The starting design is a 66-residue helical minibinder docked against Staphylococcal accessory regulator Z from Fusobacterium.

Target sequence: MEVIKIDLLGYNLCVTAKKFSQLLTEKFKEYDITPEQWVIVRILFESDIQLSQKELAIKSQKDQNTVTAIIDKLEKKGYVERVKSNEDKRIFNIILKEKIKKNIKTLYEIDENLTKEICKNLTQVEVDNLEKSLKSLSNEIDIKLKTLREI

Starting binder: MSEAEREIDRILTYMILDLYEEGIDDVEEGVRLFRQKLRQEGGFTDDEIEEGLERFRRRFRLFPQP

Structure prediction before any mutation:
């Protein structure tokens, strides 16, 4: 434990994430979707239940105001629509529309291929360990943020 | 989630997208094709396959043809 050296780890984490987002932005430009919009579309596609905005905020780990803004933009583009829930008509579920559904396979392939390309010098073990580490860091950050915000 | 469950989910995802592009909207035909694909890949237990088929049915119904 005391032997862990973390020179610039936090800085490199932030810079690397920003670089990846910039790369996705360039690749998604011709499909008129941003990486943040793609995350919401992907969650909707991958879900086995219909999702409300509140549920999307939880699953995307974003606050509700941010999710509302993203959904508003997606709705204006004709990529999603708000539809009243059959189980509770006071709730709107977010439904993917055909305009974006036809491109989801391509967006998945771009995302996957780009991720594979940036990982080309890593072994499968290194990739698996990185994913585990990122999850652990994300969880600790969530705990720290919750503590700081409640004080 | 096991490595098998993650691989089944990856195969499931691309199967739904492929079937959408092919215009296939019959859920039982989709299930048959997905089961066949899992058998071709191999290395999955019967329980893993069954859970994958149920998840496939739910996702397929939420991603209908126009």
């Amino acid at each position: 434990m005391e032997v862990i050296k973390i020179d610039l780890l936090g800085y490199n984490l932030c810079v690397t994430a920003k670089k990846f987002s910039q790369l996705l932005t360039e690749k998604f430009k011709e499909y008129d979707i941003t990486p943040e919009q793609w995350v919401i579309v992907r969650i909707l596609f991958e879900s086995d239940i219909q999702l409300s905005q509140k549920e999307l905020a939880i699953k995307s780990q974003k606050d509700q105001n941010t999710v509302t803004a993203i959904i508003d933009k997606l709705e204006k583009k004709g990529y999603v629509e708000r539809v009243k829930s059959n189980e509770d008509k006071r709730i709107f579920n977010i439904i993917l529309k055909e305009k974006i559904k036809k491109n989801i396979k391509t967006l998945y392939e771009i995302d996957e291929n780009l991720t594979k390309e940036i990982c080309k010098n890593l072994t499968q073990v290194e990739v698996d360990n990185l994913e585990k580490s990122l999850k652990s860091l994300s969880n600790e950050i969530d705990i720290k943020l919750k503590t700081l915000r409640e004080i | 989630m096991s490595e098998a469950e993650r691989e089944i989910d990856r195969i499931l995802t691309y199967m739904i997208l492929d079937l959408y592009e092919e215009g296939i909207d019959d859920v039982e035909e989709g299930v048959r094709l997905f089961r066949q694909k899992l058998r071709q890949e191999g290395g999955f237990t019967d329980d893993e396959i069954e859970e994958g088929l149920e998840r496939f049915r739910r996702r397929f119904r939420l991603f209908p043809q126009p």

The binder's helix 1 lies along the target's K101 to E112 stretch and reaches across to target F45. Helix 3 runs past the target's S47 to Q50 loop and sets binder F63 among target F45, L96, K101 and I104. The structures are predictions, and each mutation's effect is inferred from a computed assessment of the interface, not measured. Mutations are always in the binder, and each variant is compared with the parent, the best design so far.

Y20→S sharply reduces predicted binding. The helix 1 tyrosine hydrogen-bonds to target E98 and rests against K101, and serine is probably too short for either job. The variant has no reliable docked position.

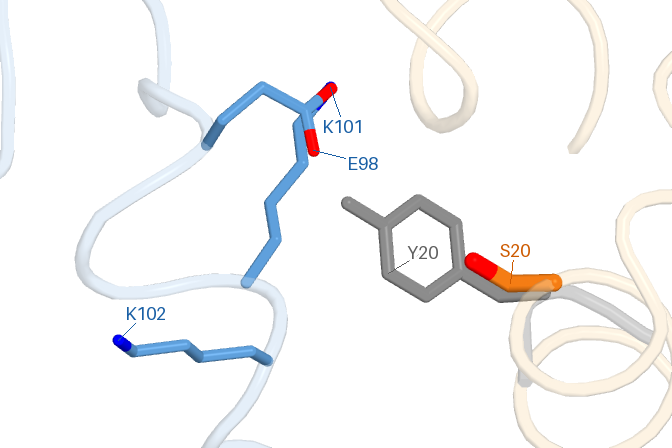
Y20→S near target E98, K101 and K102, with the old side chain gray, the new one orange and target residues blue. Only one of the repeated predictions is pictured each time, with dashes for its possible hydrogen bonds; a bond that most other predictions lack is treated as absent in the text.

P64→M, at the end of helix 3, is computed to be favorable. Proline's backbone hydrogen-bonds to target K101, whereas methionine only grazes it, and binder F63 and Q65 pick up backbone bonds to that lysine. Removing proline may free the tail to settle there, although binder R55 and P66 lose contacts. This becomes the parent.

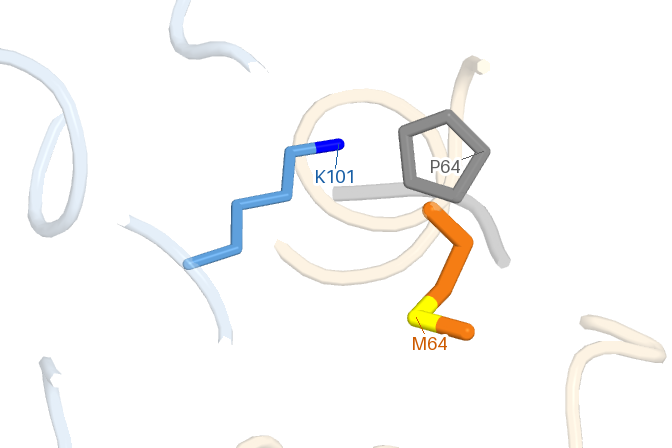
P64→M beside target K101.

With L33→R, predicted binding is essentially unchanged. Neither side chain at this helix 2 position keeps in touch with the target, and the mutation is not kept.

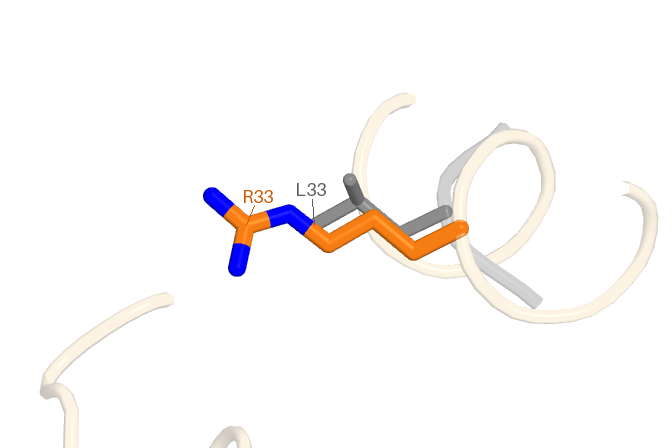
L33→R, with no target residue close enough to draw.

Y20→F/E21→R/F63→Y is computed to be strongly unfavorable. F20 keeps its packing but lacks the hydroxyl that bonds to target E98. R21 gains a hydrogen bond to target T106 but replaces a salt bridge to K105 with a like-charge encounter. Y63 preserves the phenylalanine's contacts, so the helix 1 changes look more suspect, though none is isolated.

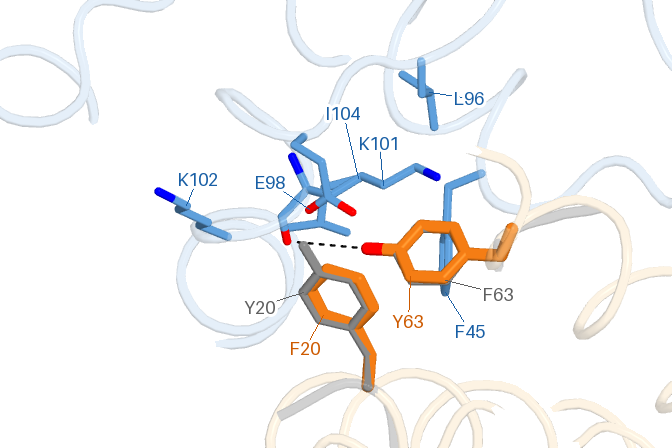
F63→Y and Y20→F with target F45, L96, E98, K101 and I104.

Computed binding drops steeply with R10→F/R58→E/L62→F, and the docking becomes uncertain. The arginines had formed salt bridges with target E112 and D48, while L62 lay against D48, I49 and Q50. A glutamate facing D48 would plausibly be repelled, but any of these changes could contribute.

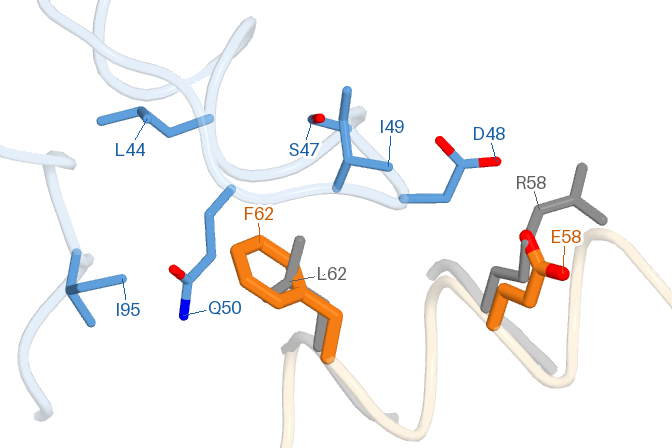
L62→F and R58→E by target D48, I49 and Q50.

F63→Q is predicted to impair binding severely. Glutamine still touches target F45 and adds a hydrogen bond to the L44 backbone, but gives up the packing on L96, K101 and I104. A polar bond seems a poor exchange for filling this largely hydrophobic pocket.

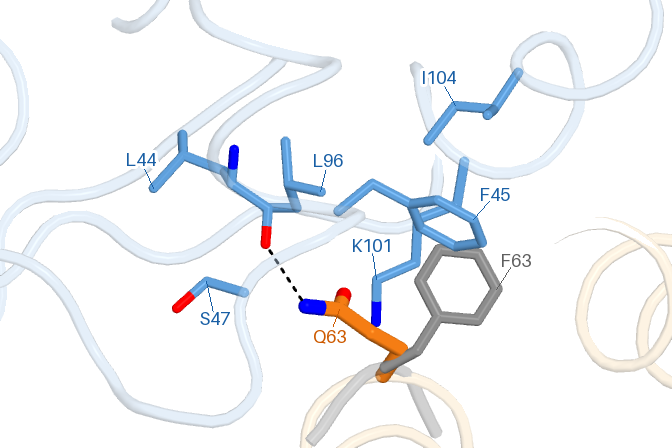
F63→Q among target L44, F45, L96, K101 and I104.

F63→I also greatly reduces predicted binding. Isoleucine is hydrophobic, yet it packs only against target F45. The pocket apparently needs the ring's reach as well as its greasy character.

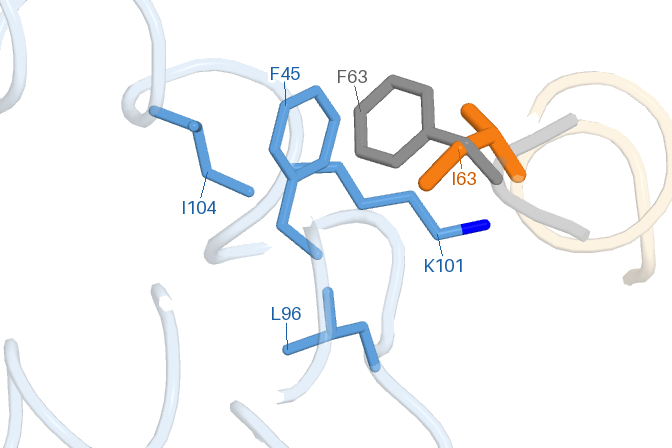
F63→I among target F45, L96, K101 and I104.

R10→G/R58→M/F63→V is computed to be very unfavorable, with no dependable binding mode. It removes the charges that pair with target E112 and D48 and shrinks the pocket residue. Given the isoleucine result, valine could account for much of the loss.

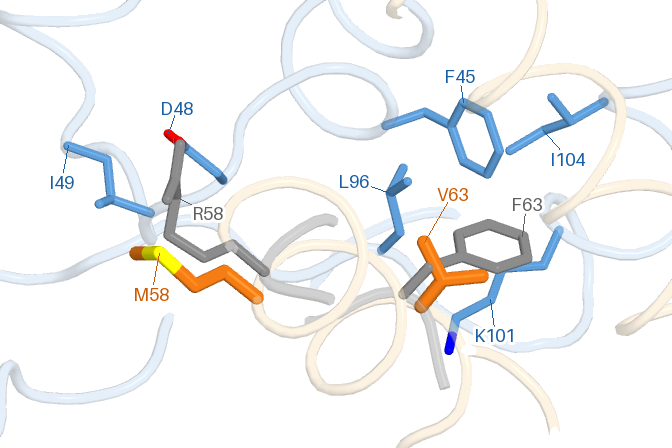
F63→V and R58→M near target F45, D48, L96 and I104.

For L17→Q/E21→L/R58→I, computed binding goes far down, and the binder cannot be placed with confidence. A polar side chain replaces the leucine lying against target F45, I104 and K105, and the partners for target K105 and D48 at positions 21 and 58 lose their charges. The effects cannot be separated.

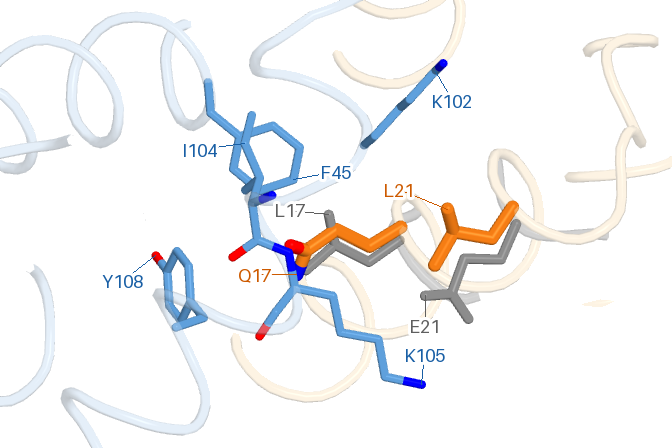
L17→Q and E21→L near target F45, I104 and K105.

Y14→M/Y20→S/R58→M is predicted to impair binding badly. M14 shifts from target E112 to Y108, S20 makes no lasting contact, and M58 touches D48 without a salt bridge. Binder F63 also slips off L96 and I104. Y20→S was already costly alone, so this says little about the methionines.

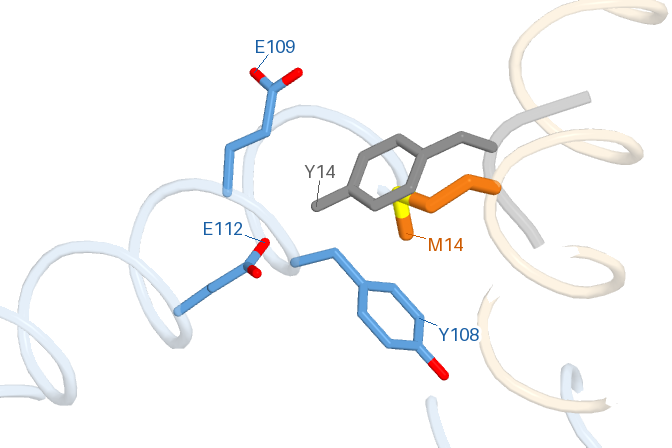
Y14→M near target Y108, E109 and E112.

T13→R/G52→A/Q65→S improves predicted binding. R13 keeps threonine's packing on target F45 and Y108 and brings a positive charge near acidic E112. A52 makes no steady contact but might stabilize helix 3, while S65 only brushes target K101, where Q65 had a backbone bond. No single mutation can be credited, and all three carry forward.

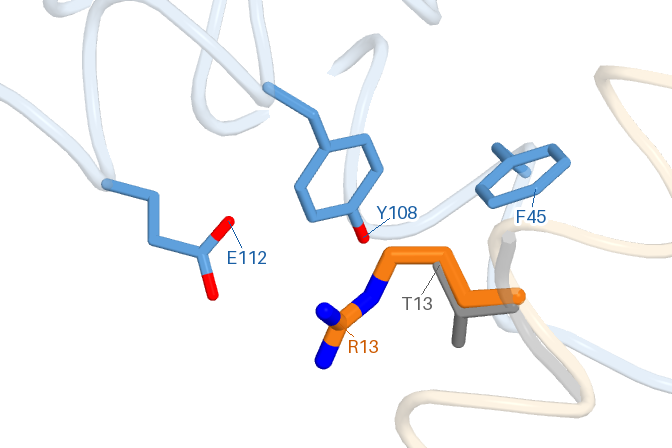
T13→R with target F45, Y108 and E112.

R10→Y/M15→E/L33→R is computed to be favorable. R10 paired with target E112 but also sat close to positively charged K116. Tyrosine hydrogen-bonds to E112 and packs against it without that repulsion, and binder L17 gains contact with target Y108. E15 and R33 stay off the interface, and L33→R was neutral earlier, so Y10 is a likely but unproven cause. This is the new parent.

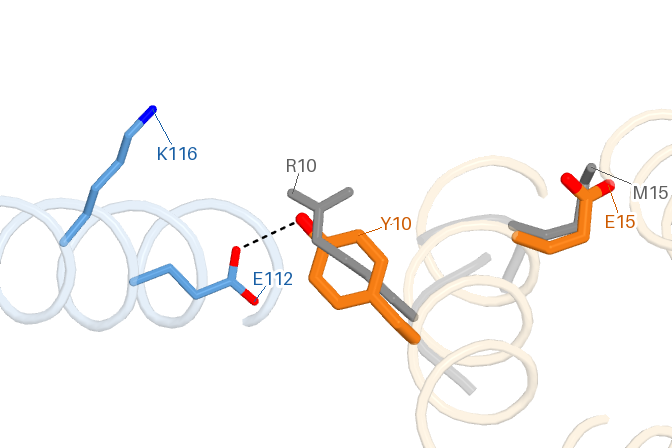
R10→Y and M15→E, with target E112 and K116.

R6→E leaves predicted binding about the same. This helix 1 position trades a salt bridge with target E131 for one with K135, suggesting that either charge can find a partner. The parent keeps R6.

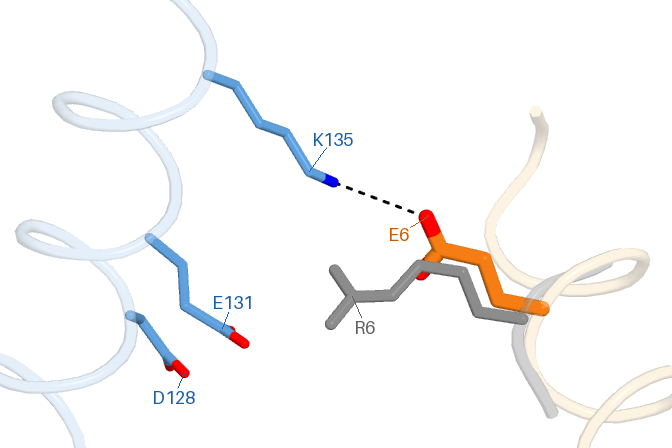
R6→E near target D128, E131 and K135.

Predicted binding is heavily reduced by R6→G/I16→R/L62→W. G6 loses the bridge to target E131. R16 still packs on target F45 and bonds to its backbone, but binder R13 comes off that ring. W62 trades packing on target D48 for a backbone bond and reaches Q50. With polar contacts both gained and lost, the contacts don't clearly explain the drop.

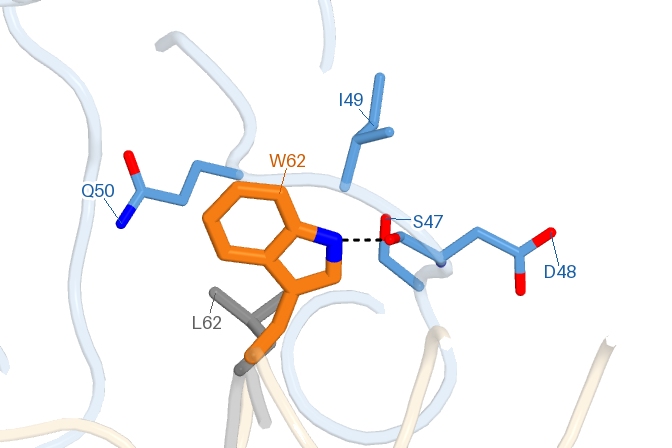
L62→W against target S47, D48, I49 and Q50.

Y10→D/Y20→D/L62→V is computed to be highly unfavorable. The aspartates face target E112 and E98, turning tyrosine hydrogen bonds into like-charge pairings. V62 keeps leucine's contacts with D48 and I49, so the acids are the likelier problem.

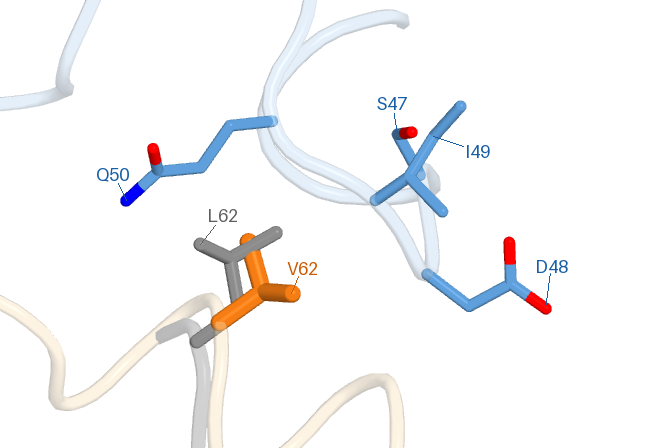
L62→V against target S47, D48, I49 and Q50.

With L17→W, computed binding goes down. Tryptophan touches the same target residues, F45, I104, K105 and Y108, but binder Y10 and Y14 lose their hydrogen bonds to E112, with Y14 bonding to E109 instead. The larger ring may be nudging helix 1 out of place.

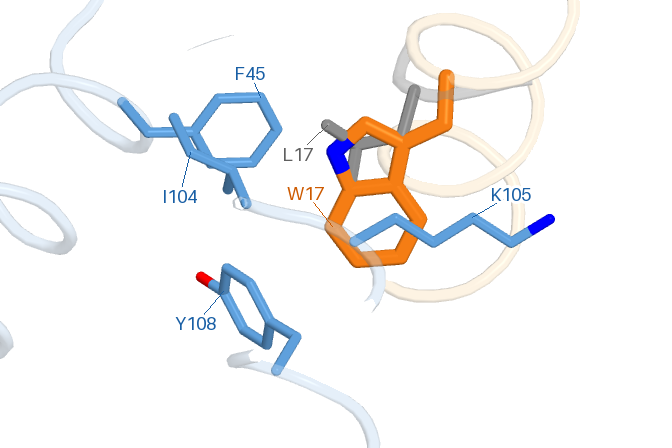
L17→W among target F45, I104, K105 and Y108.

F63→W is predicted to impair binding, though less severely than glutamine or isoleucine did in an earlier parent. It retains target F45, K101 and I104 but misses L96, and binder S65 loses the backbone bond to K101 that it has in this parent. Shape seems to matter beyond simply being aromatic.

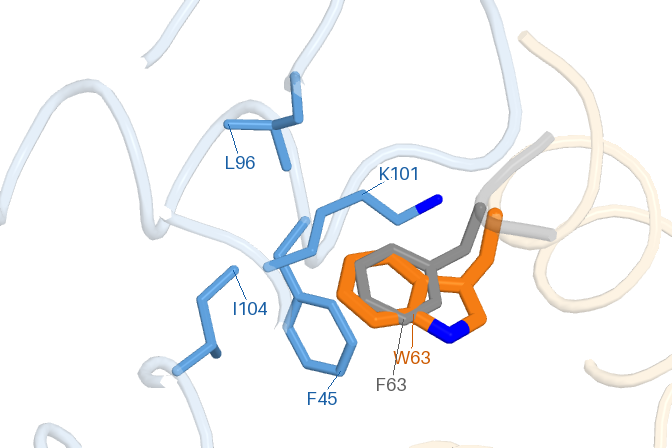
F63→W among target F45, L96, K101 and I104.

Y10→R/R13→T/M64→R reduces predicted binding. Restoring R10 brings back its bridge to target E112 along with the like charge near K116, while T13 cannot form the E112 salt bridge that R13 makes in the parent. R64, like methionine, hardly touches target K101. This supports the Y10 and R13 pairing, without excluding a cost from R64.

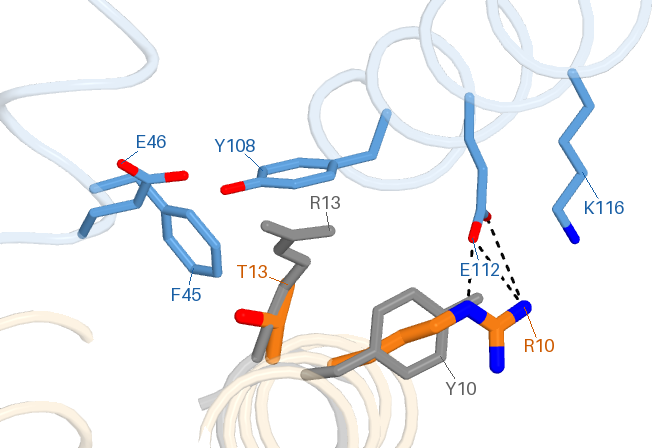
R13→T and Y10→R near target F45, Y108, E112 and K116.

Y14→L/L17→Y/E21→S sends computed binding sharply down. L14 gives up target K105 and E112, S21 loses the K105 salt bridge, and Y17 misses Y108. Binder Y10 also leaves E112, echoing L17→W, so bulk at position 17 may add to the direct losses.

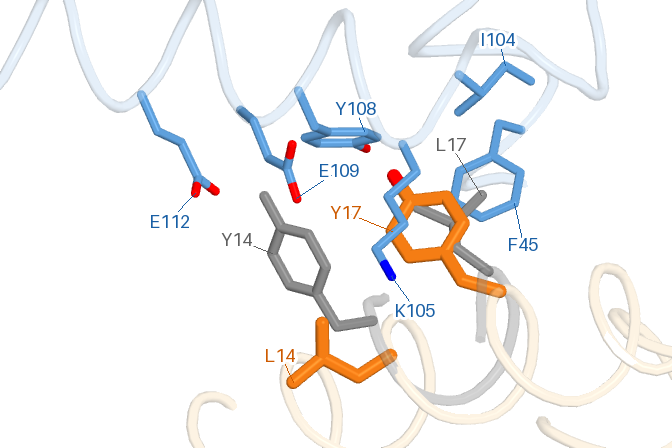
L17→Y and Y14→L near target F45, I104, K105, Y108 and E112.

The best design overall carries R10→Y/T13→R/M15→E/L33→R/G52→A/P64→M/Q65→S. Its predicted binding is much better than the starting design's, and its interface is modelled with confidence.

Final binder: MSEAEREIDYILRYEILDLYEEGIDDVEEGVRRFRQKLRQEGGFTDDEIEEALERFRRRFRLFMSP

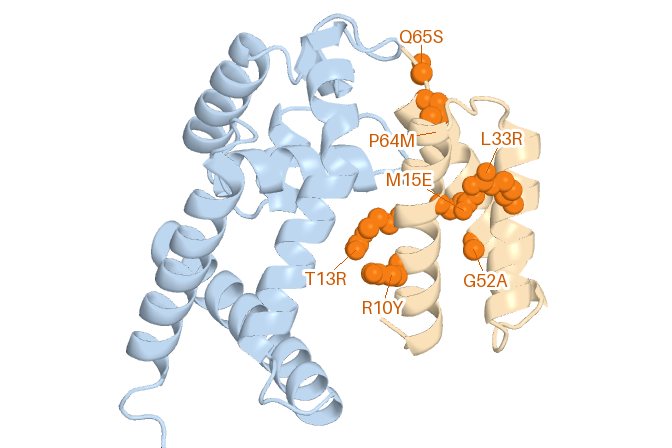
The final complex, with the target pale blue, the binder pale orange and side chains that differ from the start as orange spheres.

The predictions favor a closely fitted hydrophobic center around target F45, L96, I104 and Y108. That means phenylalanine at binder position 63, where glutamine, isoleucine and tryptophan all do worse, and leucine rather than a large aromatic at 17. Around this center, they favor Y20 reaching target E98 and K101, and a tail without proline at 64, whose backbone can bond to K101.

The remaining preferences rest mostly on combined mutations and are less certain: Y10, R13 and Y14 gathered at target E112, an acid at 21 facing K105, and arginine at 58 facing D48. Binder positions 6 and 33 tolerate the changes tried. The predictions argue against shortening Y20, placing acids opposite target E98, E112 or D48, and placing positive charge beside K105 or K116.